# Fitting a minibinder to a putative hydrogenase

A methionine projects from a loop of the target, its flexible, oily side chain sharing the site with several aromatic rings. The target is a putative hydrogenase from *Pyrococcus furiosus*, and the binder is a 66-residue miniprotein. Every structure and every change in binding here comes from computation, not experiment.

Target sequence: MKEGDSLLNVAGPLGTPVPMEKFGKILAIGAYTGIVEVYPIAKAWQEIGNDVTTLHVTFEPMVILKEELEKAVTRHIVEPVPLNPNQDFLANMKNVSQRLKEKVRELLESEDWDLVFMVGPVGDQKQVFEVVKEYGVPMKVDLHPIMVDGLEHHHHHH

Starting binder: SEDDDDYYIFLDIHPVYDDPGKVAVAIAVLHKNNLKKARILIVTIPRKDLSKSKIKELIEKAKKLD

Folding the sequences together gives this model.
């Protein structure tokens, strides 16, 4: 529930772990369908005066909300990863994980950030956290990690 | 089987940012025989309606999208 800034926090999955306040410069990351959760949060952060950059790393056919985010935040970056039909799907997901780590590192090296926020598979969240930790930036993640079903086995790093 | 065995399914379920009585469900499905096309379903449902059976219903709906 959101009725004001701090009053949006309720126990359990309804409550957002992210305070709706001015932090400064925010990197908000969505992997795959996690960008759907990122969008309203990033938009709200931008509206209260943060400098928001959103990053979507996903398979090429799963690029969504590109135009919406470009209008809502200071900068929206899309890193589409080709699906290679000659690799098994886990190998394809590792390509996304690698692109995600590389792009996050690139942004953290080239700019100064006040907060990193991420929605994505738990394994990717952990890997991104290790990168972000090297740069001393606070990081927050969603309460509802992405589930991948249909024989993928939900590859959770860590 | 034709069900989930034929698809890769990405699922995100999260609270609606400013409406605590609702959750958003984002589903992307890719048929293993056509990885160039993803079918995307994004819906908002009452939180009280969230259940395994409702999520399965929405996944089946996503599989039928063109």
């Amino acid at each position: 529930m959101k009725e004001g800034d701090s009053l949006l926090n309720v126990a359990g999955p309804l409550g957002t772990p992210v305070p709706m306040e001015k932090f400064g410069k925010i990197l908000a990351i969505g992997a795959y369908t996690g960008i759907v959760e990122v969008y309203p949060i990033a938009k709200a952060w931008q509206e209260i005066g943060n400098d928001v950059t959103t990053l979507h790393v996903t398979f090429e056919p799963m690029v969504i909300l590109k135009e919406e985010l470009e209008k809502a935040v200071t900068r929206h970056i899309v890193e589409p990863v080709p699906l290679n039909p000659n690799q098994d799907f886990l190998a394809n997901m590792k390509n996304v994980s690698q692109r995600l780590k590389e792009k996050v590192r690139e942004l953290l090296e080239s700019e100064d950030w006040d907060l990193v926020f991420m929605v994505g598979p738990v394994g990717d969240q952990k890997q991104v956290f290790e990168v972000v930790k090297e740069y001393g930036v606070p990081m927050k993640v969603d309460l509802h990690p992405i589930m991948v079903d249909g024989l993928e086995h939900h590859h959770h790093h860590h | 089987s034709e069900d989930d065995d034929d698809y890769y399914i990405f699922l995100d379920i999260h609270p609606v940012y400013d409406d605590p009585g609702k959750v958003a469900v984002a589903i992307a499905v890719l048929h293993k025989n056509n990885l160039k096309k993803a079918r995307i379903l994004i819906v908002t449902i009452p939180r009280k309606d969230l259940s395994k059976s409702k999520i399965k219903e929405l996944i089946e709906k996503a599989k039928k999208l063109d």

That methionine is the target's Met62. The binder lies across it and pairs its first strand with a target strand, through backbone hydrogen bonds from Ile9 to target Asp149 and from Leu11 to target Met147. Each variant is built on the best design so far and compared with it. Substituted residues are always the binder's, and the residues they touch are the target's.

## Arg47→Val

Arg47, in a binder loop, rests against target Leu14. What does valine do to binding?

Predicted binding is essentially unchanged, so arginine stays. Val47 finds no lasting partner, and the binder shifts, bringing its Leu35 onto target Leu83. The lost contact seems to be worth little.

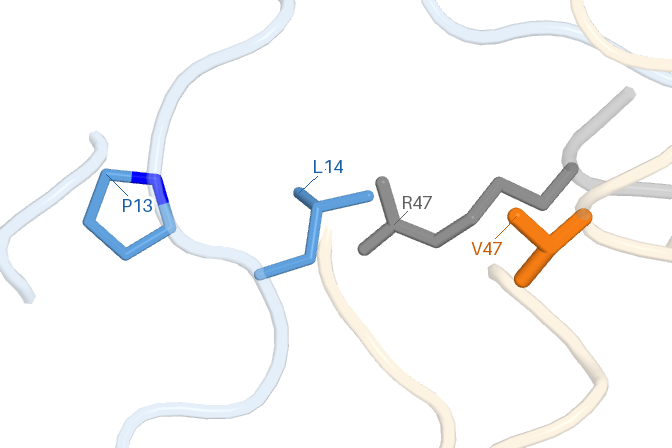
Arg47→Val near target Pro13 and Leu14, with the old side chain gray, the new one orange and target residues blue. Each close-up shows one of several predicted models, with close polar atoms joined by dashes; the text goes by what most predictions agree on, which may be fewer bonds.

## Phe10→Asn

Phe10, on the first strand, sits among target Tyr32, Phe59, Met62, Phe89 and Val148. True or false: asparagine here would favor binding?

False; predicted binding is far worse. Asn10 hydrogen-bonds to target Thr33 but loses Phe59, Phe89 and Val148, and the shifted binder gives up its strand pairing. New hydrogen bonds apparently cannot repay the removal of a large ring from a hydrophobic pocket.

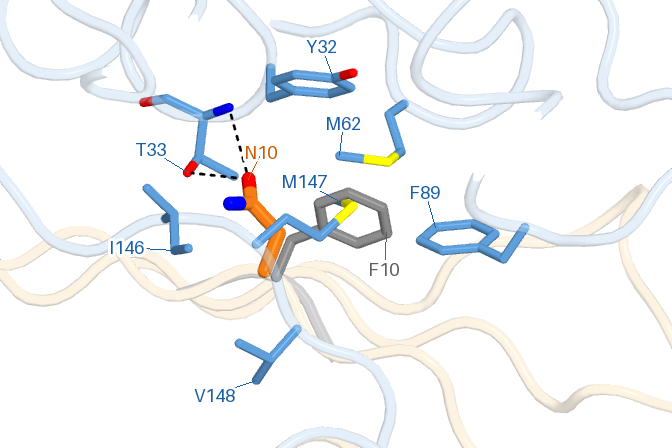
Phe10→Asn among target Tyr32, Thr33, Met62, Phe89 and Val148.

## Tyr8→Arg/Lys22→Phe/Ala38→Ser/Ile42→Val

Tyr8 touches target Phe89, Ala38 touches Pro61 and Met62, and Ile42 touches Val36; Lys22 has no regular partner. Is this variant predicted to be the better binder?

No, far worse, and it has no reliable placement on the target. Several hydrophobic contact residues become smaller or more polar together, so none can be singled out.

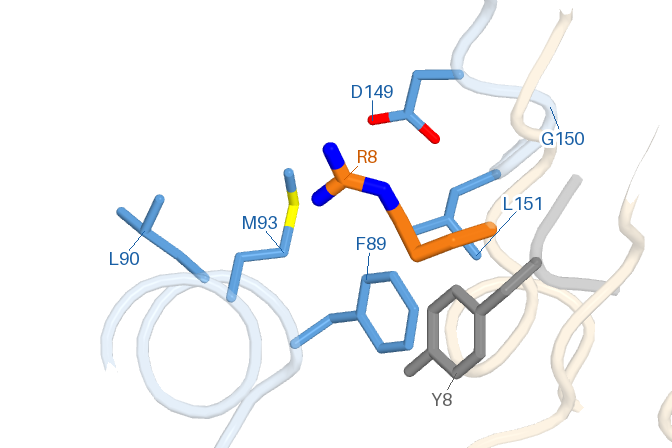
Tyr8→Arg near target Phe89, Met93 and Leu151.

## Phe10→His

Phe10 fills the pocket between target Tyr32, Phe59, Met62, Phe89 and Val148. How does binding respond to a different ring?

The model has it greatly impaired. His10 keeps only Tyr32 and Met62, the binder moves, and Ile9 loses its backbone bond to target Asp149. Histidine is aromatic, but probably too small and polar for these surroundings.

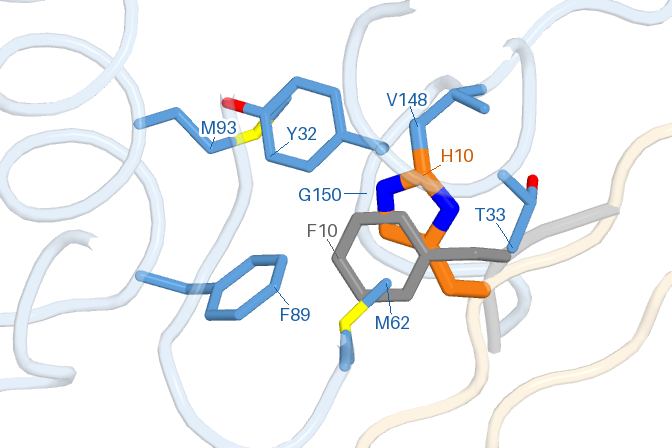
Phe10→His among target Tyr32, Met62, Phe89 and Val148.

## Ala38→Lys

Ala38, in a binder loop, lies against target Pro61 and Met62. Would lysine favor binding?

No, it is expected to disfavor binding heavily, and no convincing complex forms. A spot that suits a methyl group may have no room for a long, charged chain.

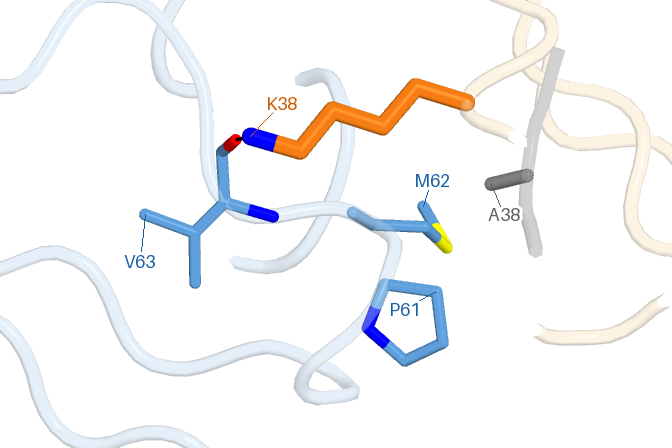
Ala38→Lys beside target Pro61 and Met62.

## Tyr8→Phe/Phe10→Leu/Pro15→Leu/Arg47→Tyr

Tyr8 meets target Phe89, Phe10 occupies its pocket, Pro15 touches Leu14 and His144, and Arg47 touches Leu14. Is this variant the better binder?

No, it is predicted to be much worse, with its position on the target uncertain. Losing the Phe10 ring is a reasonable suspect, but the accompanying substitutions prevent a verdict.

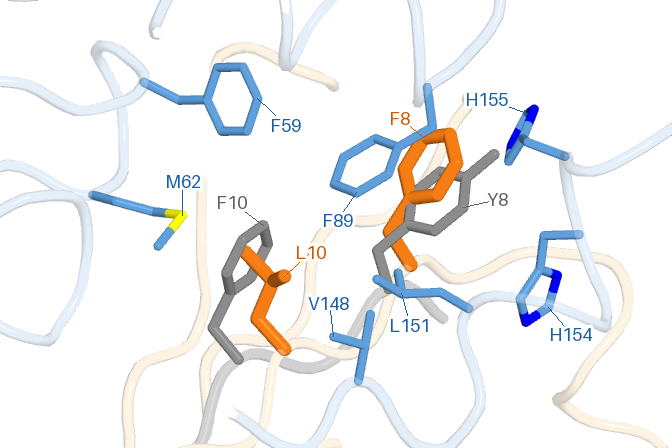
Phe10→Leu and Tyr8→Phe near target Phe59, Met62, Phe89 and Val148.

## Asp12→Leu

Asp12, on the first strand, touches target Thr33 and Ile146 and lies close to the negative charge of Glu37. What is the outcome with leucine?

Predicted binding improves, and this becomes the best design so far. Leu12 nestles against target Val119 and Ile146. As the binder resettles, Phe10 also reaches Ile146, Leu35 meets Leu83, and Lys32 hydrogen-bonds to the backbone of Gly150. Leucine likely helps both by removing a repulsion and by covering hydrophobic surface.

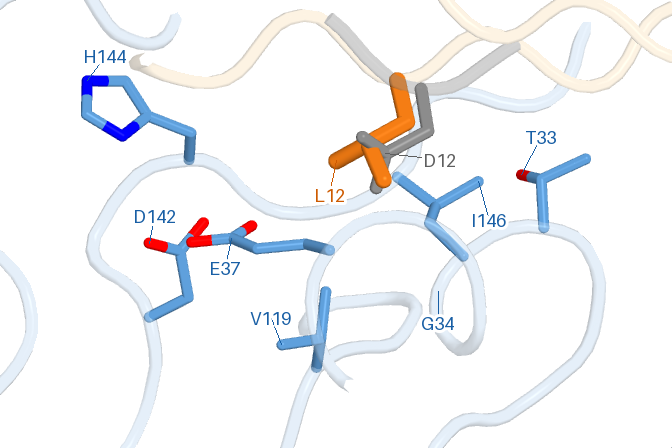
Asp12→Leu among target Thr33, Glu37, Val119 and Ile146.

## Ala26→Ser/Leu30→Ile/Leu35→Arg/Ile59→Lys

Ala26 touches target Val36, Leu30 touches Met62 and Leu35 touches Leu83, while Ile59, in the binder's helix, has no steady partner. True or false: these substitutions would favor binding?

False; predicted binding is worse. The old contacts survive, Ile30 adds Leu83, Arg35 hydrogen-bonds to the backbone of Gln87, and Lys59 grazes Asp149. These contacts do not explain the decline, though polar groups at formerly hydrophobic positions may carry a cost.

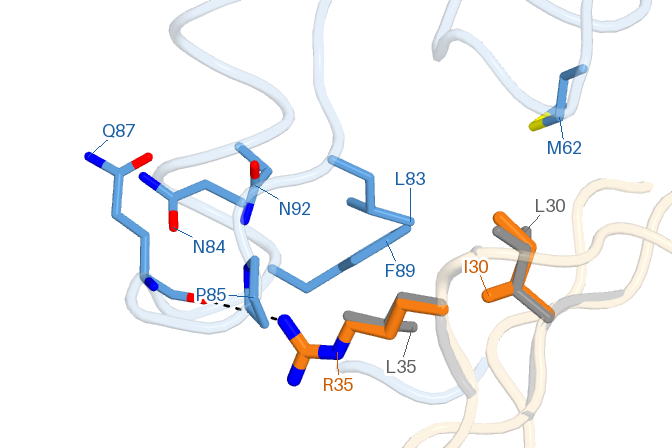
Leu35→Arg and Leu30→Ile near target Met62, Leu83 and Gln87.

## Ile9→Tyr/Phe10→Glu/Tyr17→Trp/Val23→Tyr

Ile9 pairs with target Asp149, Phe10 fills its pocket, and Tyr17 touches Met20, Pro40 and Ala44; Val23 makes no regular contact. Is this variant predicted to bind better?

No, far worse, with no dependable docking. Burying a charge at position 10 is plausibly costly, although the bulkier residues elsewhere could contribute.

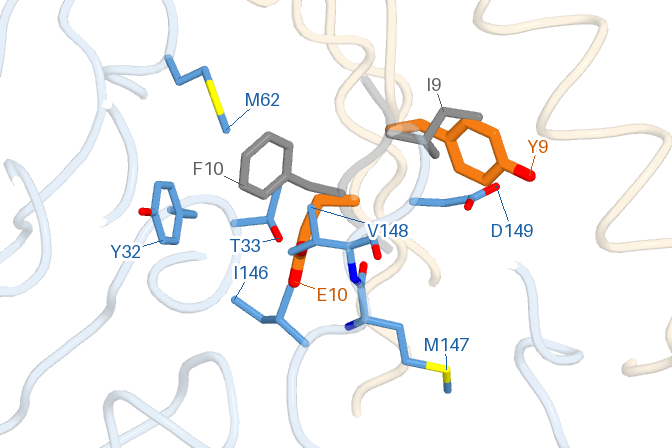
Phe10→Glu and Ile9→Tyr, laid onto the earlier design's pose, near target Tyr32, Met62, Val148 and Asp149.

## Arg47→Lys

In the best design so far, Arg47 no longer keeps hold of the target. What does lysine do to binding?

Computed binding stays about the same, and the substitution is not kept. Lys47 also lacks a steady partner, which suggests that this position lies outside the working interface.

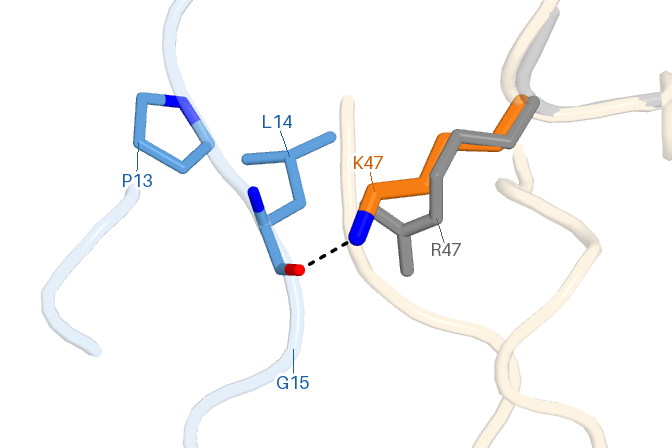
Arg47→Lys near target Pro13, Leu14 and Gly15.

## Leu30→Ile

Leu30, on the second strand, rests on target Met62. Would isoleucine alone favor binding?

No, predicted binding is about level, so leucine remains. Ile30 touches Met62 and Leu83, but the binder shifts: Tyr8 leaves target Gly150 and Leu151, and Phe10 leaves Ile146. Gains and losses seem to cancel. This substitution alone therefore does not account for the earlier decline of the variant containing it.

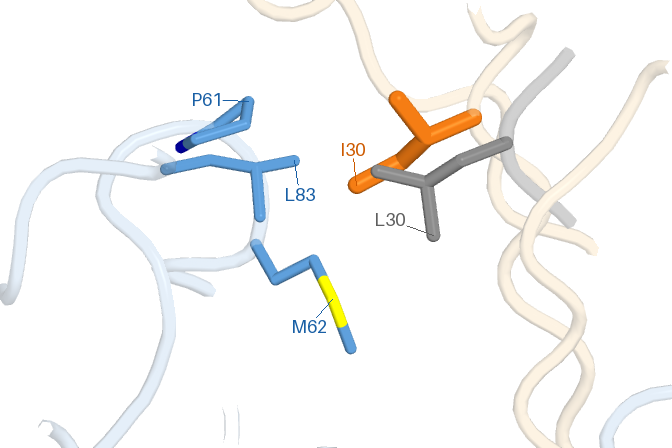
Leu30→Ile beside target Pro61, Met62 and Leu83.

## Tyr8→Arg/His14→Gln/Pro15→Arg/Leu50→Phe

Tyr8 lies on target Phe89, Gly150 and Leu151, His14 on Glu37, and Pro15 on His144; Leu50 has no lasting contact. Is this variant the better binder?

No, it is predicted to be far worse. Arg8 keeps only Phe89, Gln14 hydrogen-bonds to the backbone of Glu37, Arg15 moves to Leu14, and Phe50 finds no partner. The binder shifts, Ile9 loses its backbone bond, and Phe10 leaves Phe89 and Ile146. That loosening may explain the loss, whichever substitution causes it.

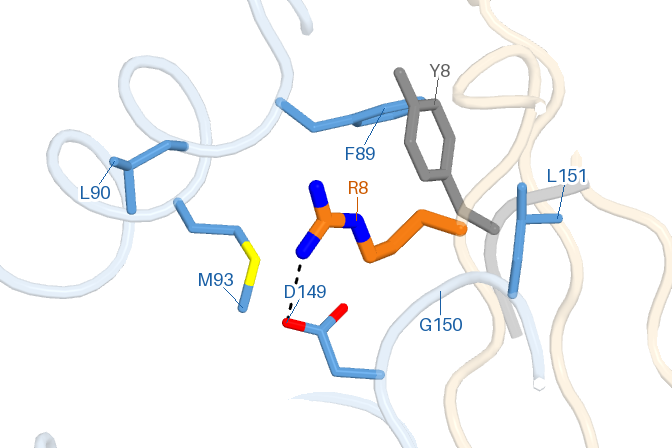
Tyr8→Arg near target Phe89, Gly150 and Leu151.

## Lys32→Glu

Lys32, in a binder loop, hydrogen-bonds to the backbone of target Gly150. How does reversing its charge affect binding?

Predicted binding is severely impaired. Glu32 loses that bond and only brushes target Leu151. Lysine can donate a hydrogen bond to a backbone carbonyl, whereas charged glutamate cannot, and nearby target Asp149 may also repel it.

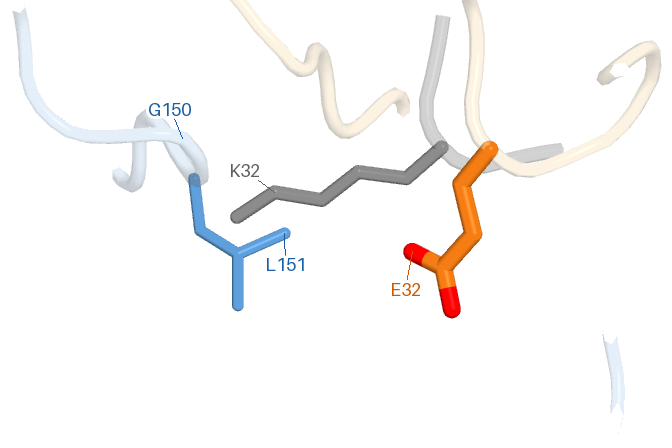
Lys32→Glu beside target Gly150 and Leu151.

## Phe10→Asn alongside Leu12

With Leu12 present, Phe10's pocket also includes target Met93 and Ile146. True or false: asparagine would favor binding in this setting?

False; predicted binding falls sharply. Asn10 again hydrogen-bonds to target Thr33, but of the pocket it retains only Met62. The binder shifts, and Lys32 loses its bond to Gly150. Leu12 apparently cannot stand in for the ring.

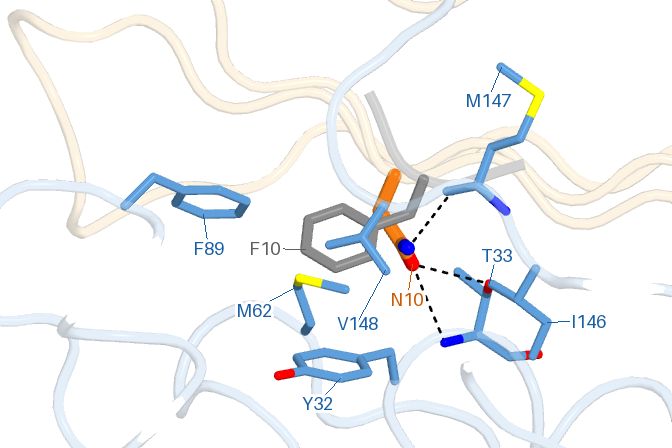
Phe10→Asn among target Thr33, Met62, Phe89 and Ile146.

## Leu11→Tyr/Leu30→Tyr/Ile40→Met/Arg47→Lys

Leu11 pairs with target Met147, Leu30 touches Met62, and Ile40, on the third strand, touches Ile64; Arg47 has no steady partner. Is this variant predicted to bind better?

No, much worse, and the model cannot place it with confidence. Lys47 was harmless alone, so suspicion falls on the other substitutions, perhaps through crowding by the tyrosines.

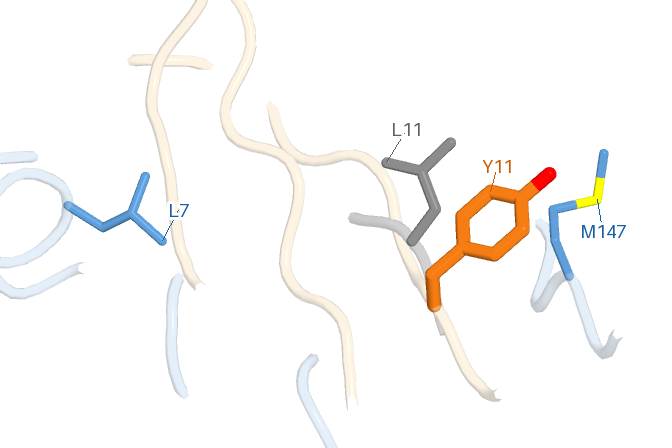
Leu11→Tyr near target Leu7 and Met147.

## Tyr17→Ile/Gly21→Ser/Val29→Leu/Arg47→Lys

Tyr17, in a binder loop, lies on target Met20, Pro40 and Ala44; the other positions make no regular contact. What happens to binding?

It is predicted to improve, making this the best design so far, with all four substitutions kept. Ile17 sits on target Pro40 and Ile41, while Ser21, Leu29 and Lys47 have no steady partners. The unchanged Leu30 gains target Phe59, Leu83 and Phe89. Closer hydrophobic packing may be the reason, but no single substitution can take the credit.

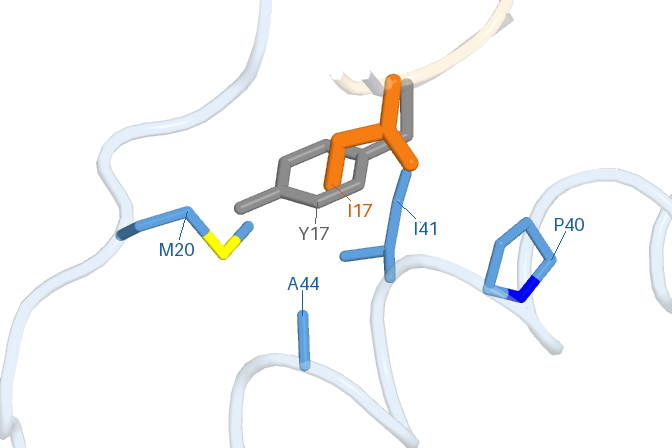
Tyr17→Ile near target Met20, Pro40, Ile41 and Ala44.

## Ala38→Leu

Ala38 still lies against target Pro61 and Met62. Would a larger hydrophobic residue favor binding?

No, it strongly disfavors binding in the prediction. Leu38 keeps Met62 but loses Pro61, while binder Ala28 parts from Met62 and Leu30 from Phe59. Since both lysine and leucine fare badly here, size is the likely problem.

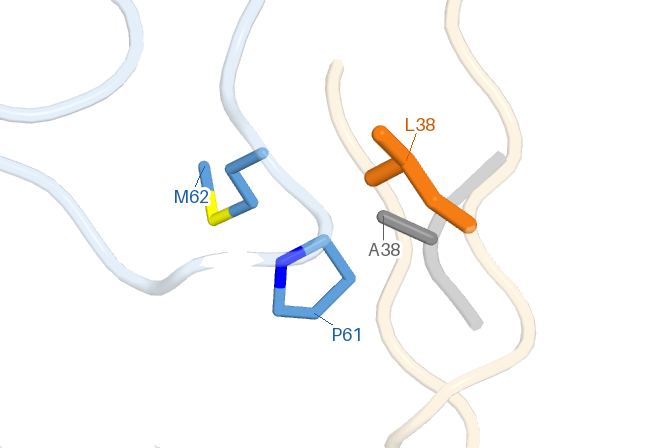
Ala38→Leu beside target Pro61 and Met62.

## Asp5→Glu/Ala28→Leu/Leu35→Tyr/Ile42→His

Asp5 hydrogen-bonds to target His154, Ala28 touches Met62, Leu35 touches Leu83, and Ile42 touches Val36. Is this variant the better binder?

No, it is predicted to be far worse. Glu5 lets go of His154, Leu28 adds Thr33, Tyr35 adds Pro85, and His42 stays on Val36. Meanwhile Phe10 and Leu30 both lose target Phe59, and Leu30 loses Met62. Added bulk may hold the binder away from the pocket, though the culprit is not isolated.

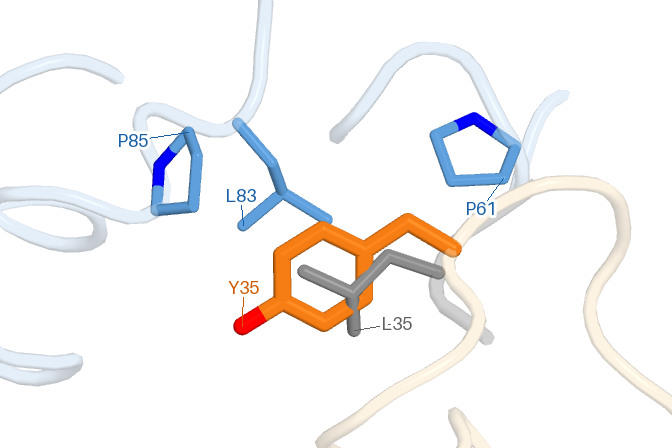
Leu35→Tyr, with the old binder laid onto the new pose, near target Pro61, Leu83 and Pro85.

## Phe10→Ile

Phe10 touches target Tyr32, Phe59, Met62, Phe89, Ile146 and Val148. What does isoleucine do to binding?

Predicted binding is greatly impaired, and no trustworthy arrangement emerges. Hydrophobicity alone seems insufficient: a short, branched chain probably cannot fill the space of a flat phenyl ring.

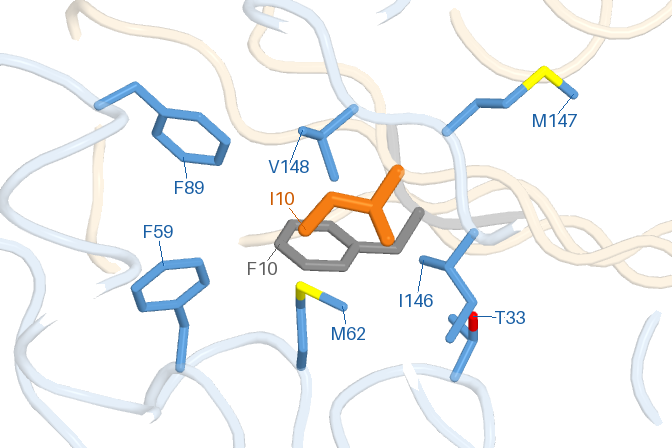
Phe10→Ile among target Phe59, Met62, Phe89, Ile146 and Val148.

## The resulting design

The best design overall carries Asp12→Leu/Tyr17→Ile/Gly21→Ser/Val29→Leu/Arg47→Lys. It is predicted to bind far better than the start, with a confidently modelled interface.

Final binder: SEDDDDYYIFLLIHPVIDDPSKVAVAIALLHKNNLKKARILIVTIPKKDLSKSKIKELIEKAKKLD

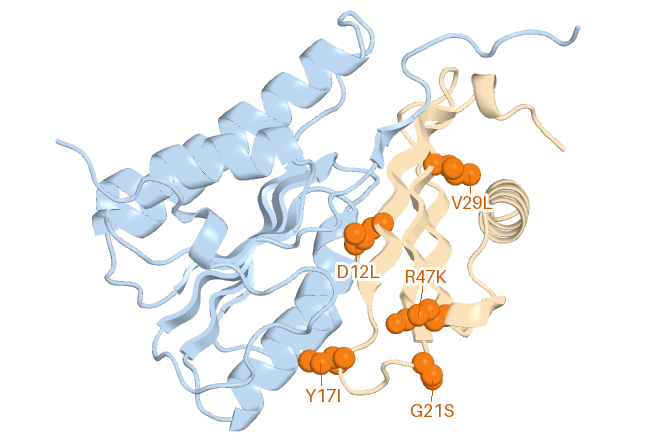
The whole final complex, with the target pale blue, the binder pale orange and the side chains that differ from the start as orange spheres.

## What this target wants

The predictions favor a binder strand paired with target Met147 and Asp149, presenting phenylalanine at position 10 to the pocket around Tyr32, Phe59, Met62 and Phe89. Every variant that replaces this ring fares far worse. Binder position 12 is better hydrophobic than acidic, lying by target Val119 and Ile146 and near Glu37.

Around target Met62, the predictions favor a small residue at binder position 38 and leucine or isoleucine at 30. At position 32 they favor lysine, bonded to target Gly150, over glutamate. Binder Tyr8, Ile17, Ala26, Ala28, Leu35, Ile40 and Ile42 extend the hydrophobic contact, though none is tested alone, and position 47 tolerates change.

The things to avoid, by these predictions, are a smaller or polar residue at binder position 10, acids at 12 and 32, bulk at 38, and new peripheral contacts gained at the expense of the pocket or the strand pairing.